Designing a nanobody against DNA polymerase III subunit psi

Target, bacterial DNA polymerase III subunit psi: MNKYLHAMGIELWRSRQDSPSQVPFMLLVPDADERVLQHPLVLKVLALLGLEAGQCSVGNRPVAGQEVIWNMFPEPVEGAWLHSSQPAQLMSGSEGKRALWQQIWHRLEAK

Starting nanobody, numbered sequentially along the chain: QWQLVESGGGLVQAGGSLRLSCTASGFTLIDDLVGWYRQTAGNEREWVAFISMDGITEYADSVKGRFTISRDNAKNTVYLQMNSLKPEDTAVYYCAAVDVIDGRRVDYWGQGTPVTVSS

Backbone model:
């Protein structure tokens, strides 16, 4: 139960999602620059996954209660849907984009 | 209405070539990810190739070097050129496209075109 609170607070956690800092999804980005959510490539990828930028936050560490959908660090993160370099590096060549599109395509297929 | 139609399948001898076409009507493929799959009876669909809206391509290892995917946006069509065909390439080939319309993902599938490669 949600305690304590509860008694007081009754109903667990359904409304906890309304906090501005607790959207359901997260992008892990080394510099934690939230402007990544304005990048055209990022917006296209989120839409392909069925997501909007408003459902996502940006950070440099996983946060409990958020699902990491896109890891842009060199190290792998267990459970992340996608893994790539940051958009600036992706835009400078085709190899990183190819790997990203391959992951997107296969994730869409697996469902 | 919205349709994705494969064509170009048929019977061909091993070593031969076929070109499959995947044409959209009712929507455009310009901004779509488009892929080809194939399926034999009793098996799950096997991914064959894809092409991104940026023209970036990738292939399954089993067809790499023999198959080429391309797009012609003026004809709203994606092609799969299949060379050096082998009997194990026998399958029904399906085209699939993924688009984003009004910020939402939309998936399209064709009905398939059969390919038979005889030895």
């Amino acid at each position: 139960m949600n305690k304590y609170l509860h008694a007081m607070g009754i109903e667990l956690w359904r409304s906890r999602q309304d906090s501005p800092s607790q959207v359901p999804f997260m992008l892990l980005v080394p510099d934690a620059d939230e402007r990544v959510l304005q990048h055209p490539l990022v917006l296209k990828v989120l839409a392909l996954l069925g997501l909007e930028a408003g459902q996502c936050s940006v950070g440099n560490r996983p946060v409990a209660g958020q699902e990491v959908i896109w890891n842009m660090f060199p190290e792998p993160v267990e459970g992340a849907w996608l893994h790539s370099s940051q958009p600036a590096q992706l835009m400078s060549g085709s190899e990183g984009k190819r790997a990203l599109w391959q992951q997107i395509w296969h994730r869409l297929e697996a469902k | 209405q919205w349709q994705l139609v494969e064509s170009g399948g048929g019977l061909v001898q091993a070593g031969g070539s076929l070109r499959l076409s995947c044409t959209a009507s009712g929507f455009t493929l310009i901004d779509d990810l488009v892929g080809w799959y194939r399926q034999t009876a009793g098996n799950e669909r096997e991914w064959v190739a894809f092409i991104s809206m940026d023209g970036i391509t990738e292939y399954a290892d089993s067809v790499k070097g023999r198959f080429t995917i391309s797009r012609d946006n003026a004809k709203n069509t994606v092609y799969l050129q299949m060379n050096s065909l082998k009997p194990e390439d026998t399958a029904v080939y399906y085209c699939a496209a993924v688009d984003v319309i009004d910020g939402r993902r939309v998936d399209y599938w064709g009905q398939g075109t059969p390919v038979t490669v005889s030895s």

All structures and binding outcomes here are computed predictions rather than measurements.

1. What does V98→Y do in the binder's CDR3? Prediction: The mutant is superior to the starting design by the score and becomes the current lead. Valine rests against target L108, while tyrosine keeps that contact and also reaches target W105. The larger ring probably covers more of this hydrophobic helix face. Binder I56 also gains a contact with target S94.

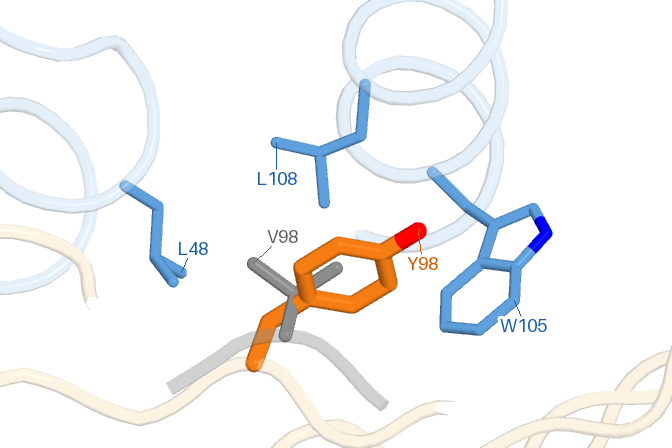
V98→Y, with the old side chain in gray, the new one in orange, and target L48, W105 and L108 in blue. Each close-up shows one of several predicted models, with close polar atoms joined by dashes; some don't hold up in repeat predictions, and the text doesn't count them.

2. How does Y98→L fare at the same binder position? Prediction: It is inferior by the score, so tyrosine stays. Leucine touches target W105 but gives up L108, suggesting that reach matters here as well as hydrophobicity.

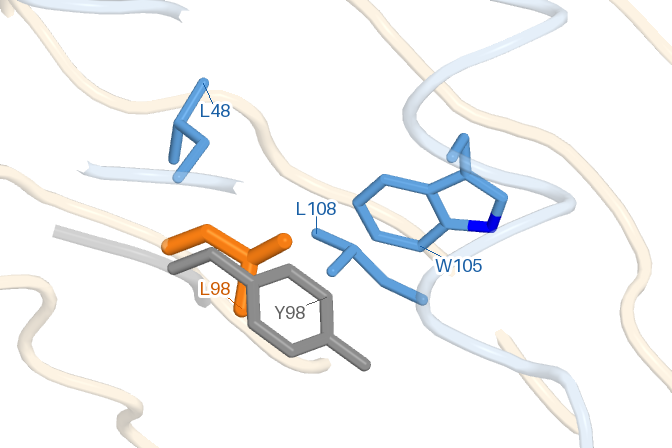
Y98→L beside target L48, W105 and L108.

3. What if the binder takes G55→D in CDR2 together with Y98→V? Prediction: The pair is expected to destabilize the complex and is dropped. Neither residue at position 55 makes a lasting target contact. Valine at 98 holds target L108 but loses W105, which could account for the result, given the first mutant.

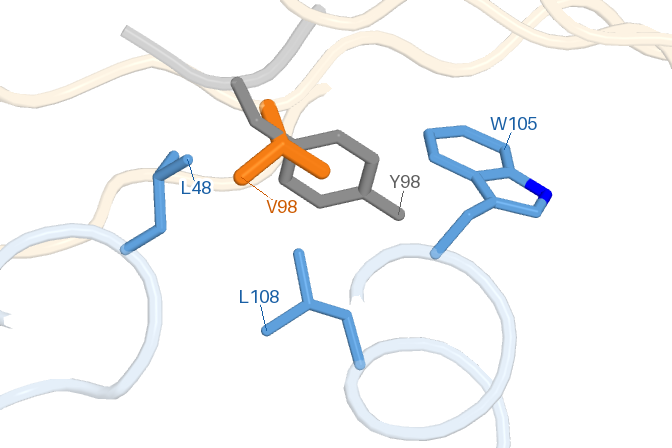
Y98→V beside target L48, W105 and L108.

4. What comes of pairing V100→S with G103→W in CDR3? Prediction: This mutant is far inferior to the current lead by the score. Binder V100 had nestled against target K44, A47 and L48, while binder G103 only grazed A47. The mutant cannot be placed reliably on the target. Serine may sacrifice nonpolar packing, or tryptophan may crowd the loop.

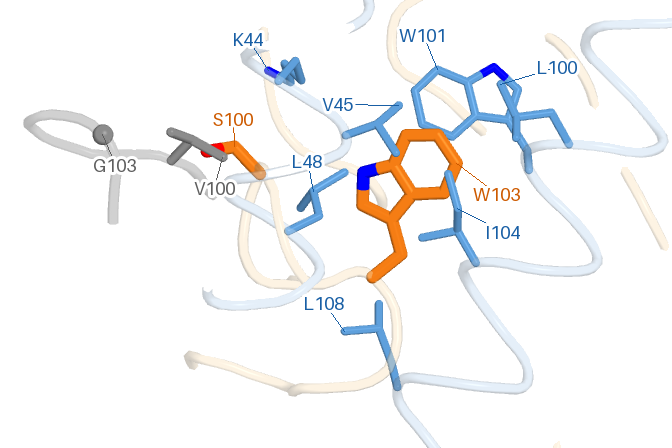
V100→S and G103→W overlaid on the earlier pose, near target K44, L48, W101 and L108.

5. How does the binder respond to L33→I in CDR1 plus S52→R in CDR2? Prediction: Strong destabilization of the complex is predicted, and neither mutation is kept. In the current lead, L33 meets target W105 and S52 meets target W101; the mutant has no dependable binding geometry. A differently branched side chain or a long, charged one might fit poorly beside these rings.

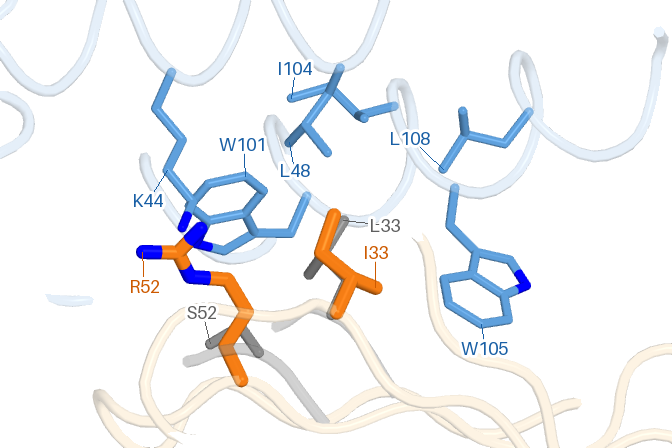
L33→I and S52→R overlaid on the earlier pose, near target W101, I104 and W105.

6. What is the effect of binder F50→Y with R105→S? Prediction: By the score the mutant is far inferior, leaving the current lead in place. Binder F50 in CDR2 had lain against target W101, Q102 and W105. Binder R105 in CDR3 had touched target L48 and L108 and hydrogen-bonded to the L48 backbone. The new contacts are uncertain, but burying a hydroxyl or losing that bond could each be costly.

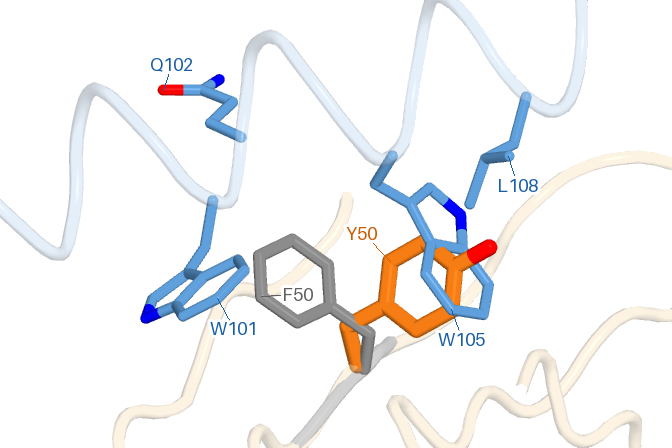
F50→Y overlaid on the earlier pose, with target W101, Q102, W105 and L108.

7. What does binder L33→A do alone? Prediction: It is expected to destabilize the complex greatly, so leucine remains. Leucine had pressed against target W105, and with alanine no convincing arrangement of the two proteins emerges. A methyl group is probably too small to fill the space beside that ring.

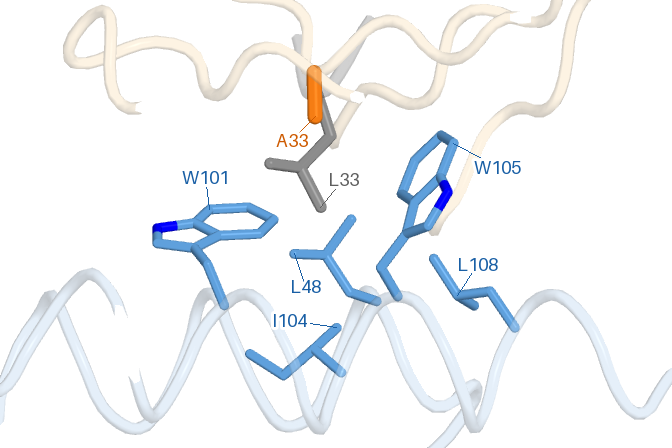
L33→A among target L48, W101, I104, W105 and L108.

8. And what does binder S52→A do alone? Prediction: It is expected to stabilize the complex, making this mutant the current lead. Both serine and alanine touch target W101, but nearby binder D54 now also contacts that tryptophan and hydrogen-bonds to it. Removing the hydroxyl may let CDR2 settle more snugly around the ring.

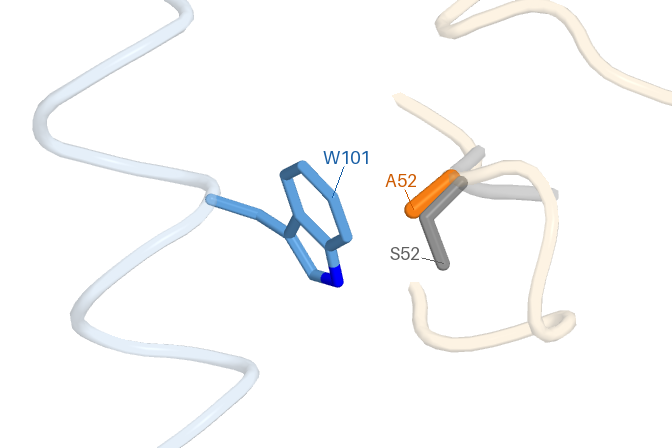
S52→A next to target W101.

9. Where do T57→Y and E58→N in CDR2 leave the design? Prediction: The mutant is superior by the score, and both mutations carry forward. Binder position 57 keeps its backbone hydrogen bond to target R98. At 58, glutamate had simply touched target Q102, whereas asparagine hydrogen-bonds to it and leans on target R98. Binder L33 and W47 gain contacts with target W101 and Q102, respectively. An amide plausibly pairs well with glutamine, though either mutation could be responsible.

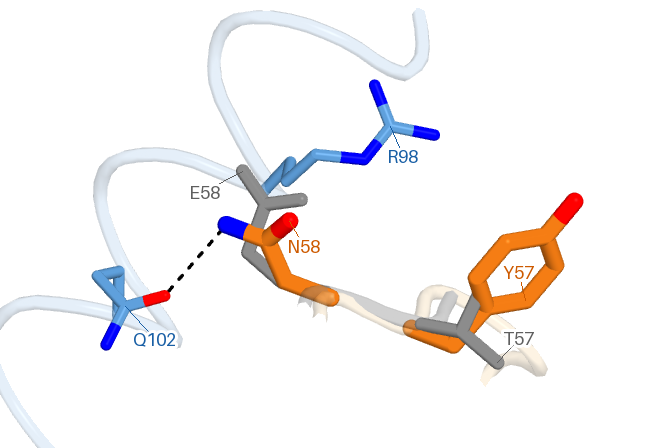
T57→Y and E58→N with target R98 and Q102.

10. What follows from G35→L in CDR1 combined with Y98→E in CDR3? Prediction: The pair is predicted to destabilize the complex severely and is discarded. Binder G35 had only brushed target W105, while binder Y98 covered target W105 and L108. The mutant's placement is unresolved. Leucine may lack room, and glutamate would bring a charge to a nonpolar patch.

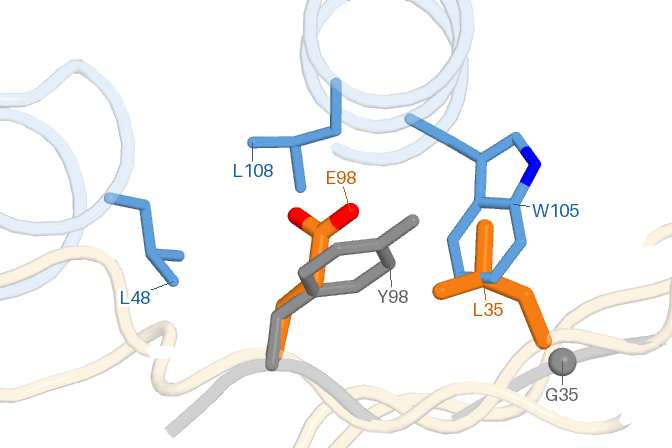
G35→L and Y98→E overlaid on the earlier pose, with target L48, W105 and L108.

11. How do D54→Y and N58→P fare together in CDR2? Prediction: The mutant is far inferior by the score, and the current lead stands. Binder D54 had formed a salt bridge with target K97 and a hydrogen bond with W101, while binder N58 bonded to target Q102. No trustworthy pose shows what replaces these interactions. Tyrosine removes the charge, and proline removes the side-chain amide and may distort the backbone.

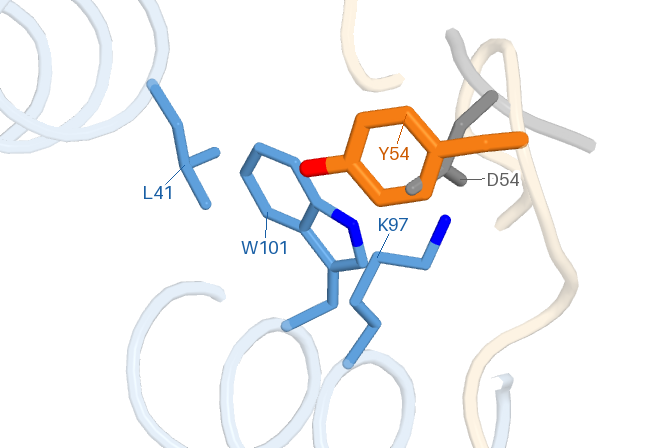
D54→Y overlaid on the earlier pose, with target L41, K97 and W101.

12. What does binder Y98→L do now that CDR2 has changed? Prediction: Again it is inferior by the score, and tyrosine is retained. This time leucine touches both target W105 and L108, as tyrosine does, so the contacts alone do not explain the difference. A flat ring may simply fit the tryptophan better.

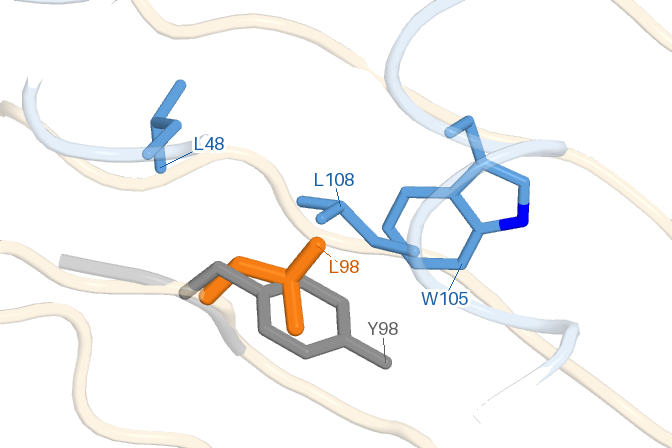
Y98→L with target L48, W105 and L108.

13. What happens when D31→S in CDR1 accompanies D54→Y in CDR2? Prediction: Together they are predicted to stabilize the complex, and the mutant becomes the current lead. Binder Y54 trades aspartate's salt bridge and hydrogen bond for packing across target L41, M91, K97 and W101, a largely nonpolar patch suited to a ring. Binder position 31 loses its backbone hydrogen bond to target K44, but binder D32 now forms a salt bridge with that lysine and a backbone hydrogen bond to target W101. Binder I56 releases target S94 and R98. Neither mutation can take sole credit, but the result casts suspicion on the proline in mutant 11.

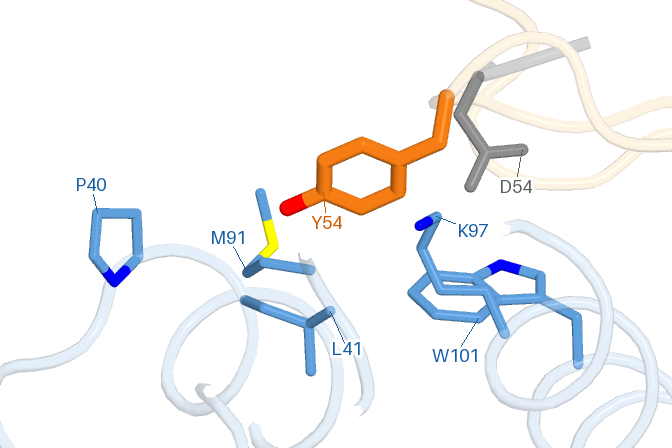
D54→Y among target P40, L41, M91, K97 and W101.

14. How does D32→W in CDR1 compare? Prediction: It is far inferior by the score, so aspartate stays. Tryptophan finds no persistent target contact, and the links to target K44 and W101 disappear. Binder Y54 also loses target L41 and W101, although binder I56 regains target S94 and R98. A small acid facing the lysine appears more useful here than bulk.

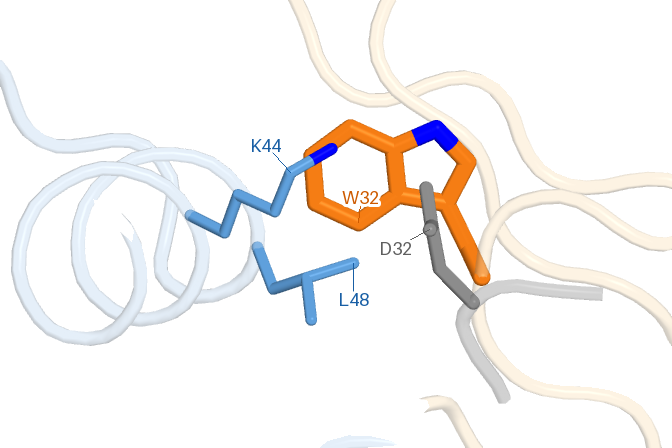
D32→W near target K44 and L48.

15. What about M53→W with Y54→M in CDR2? Prediction: These mutations are expected to destabilize the complex and are set aside. Binder W53 keeps methionine's contacts with target K44 and W101 and adds L41, but binder M54 retains only target M91 and K97. Binder D32 loses its backbone bond to target W101, while binder I56 picks up target S94 and R98. A ring at 53 seems not to substitute for one at 54, though the two effects are not separated.

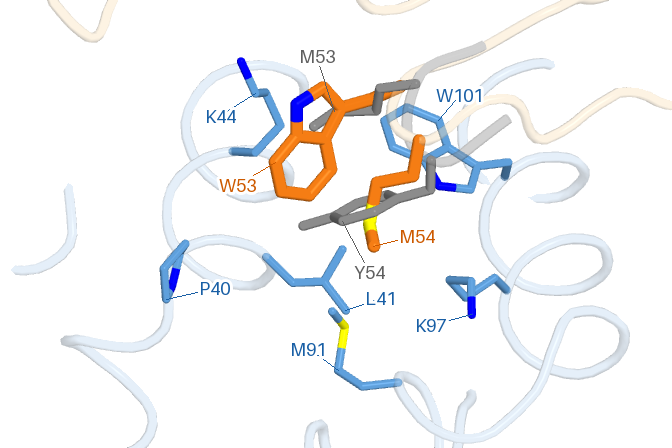
M53→W and Y54→M with target L41, K44, M91, K97 and W101.

16. What does N58→D do in CDR2? Prediction: A large destabilization of the complex is predicted, and asparagine is kept. Aspartate still touches target R98 but loses the hydrogen bond to Q102; binder I56 again gains target S94 and R98. Because the two side chains are nearly the same size, the likely cause is exchanging a neutral hydrogen-bond donor for a charged acceptor, even with an arginine nearby.

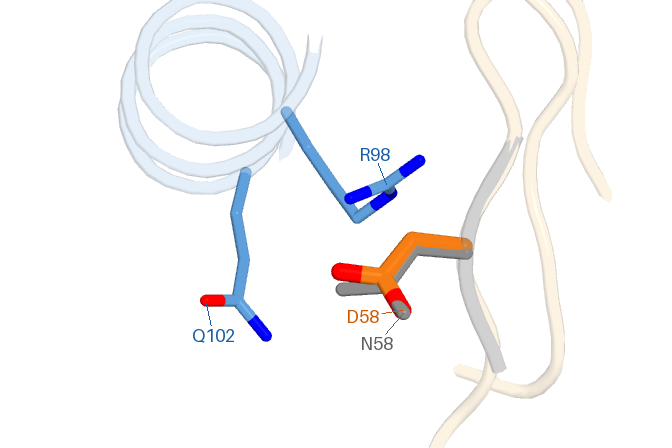
N58→D beside target R98 and Q102.

The best design overall is mutant 13, which is far superior to the start by the score and has a confidently predicted interface. It carries D31→S, S52→A, D54→Y, T57→Y, E58→N and V98→Y.

Final sequence: QWQLVESGGGLVQAGGSLRLSCTASGFTLISDLVGWYRQTAGNEREWVAFIAMYGIYNYADSVKGRFTISRDNAKNTVYLQMNSLKPEDTAVYYCAAYDVIDGRRVDYWGQGTPVTVSS

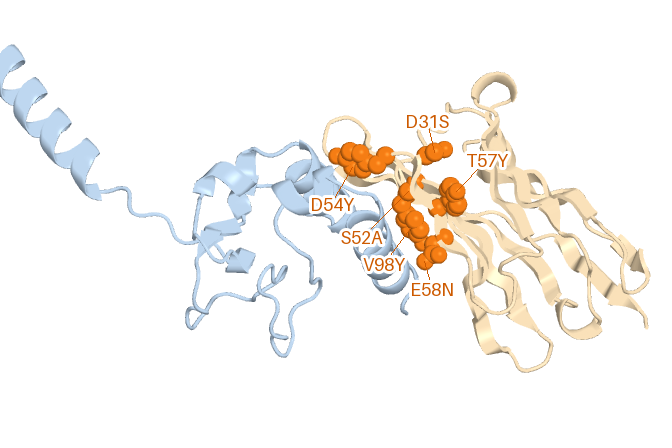
The whole final complex, with the target in pale blue, the binder in pale orange and the side chains that differ from the start as orange spheres.

The predictions favor a binder that surrounds the target's helical W101, W105 and L108 with well-fitted nonpolar side chains. Binder L33, W47, F50, M53 and I56 supply much of this cover. The preferred designs add a small alanine at 52, a tyrosine at 98 spanning target W105 and L108, and a tyrosine at 54 extending toward target L41 and M91. Binder V100 covers target A47 and L48.

Around this core, the predictions favor specific polar partners: an aspartate at binder 32 for target K44, and an asparagine at binder 58 for target Q102. The best design also keeps hydrogen bonds between binder R105 and the target L48 backbone, and between the backbone of binder 57 and target R98.

The clearest changes to avoid in the binder are shrinking L33 to alanine, replacing Y98 with valine or leucine, and putting tryptophan at 32 or aspartate at 58. Arginine at 52, proline at 58, glutamate at 98 and serine at 100 or 105 also look unfavorable, though each appears only alongside another mutation.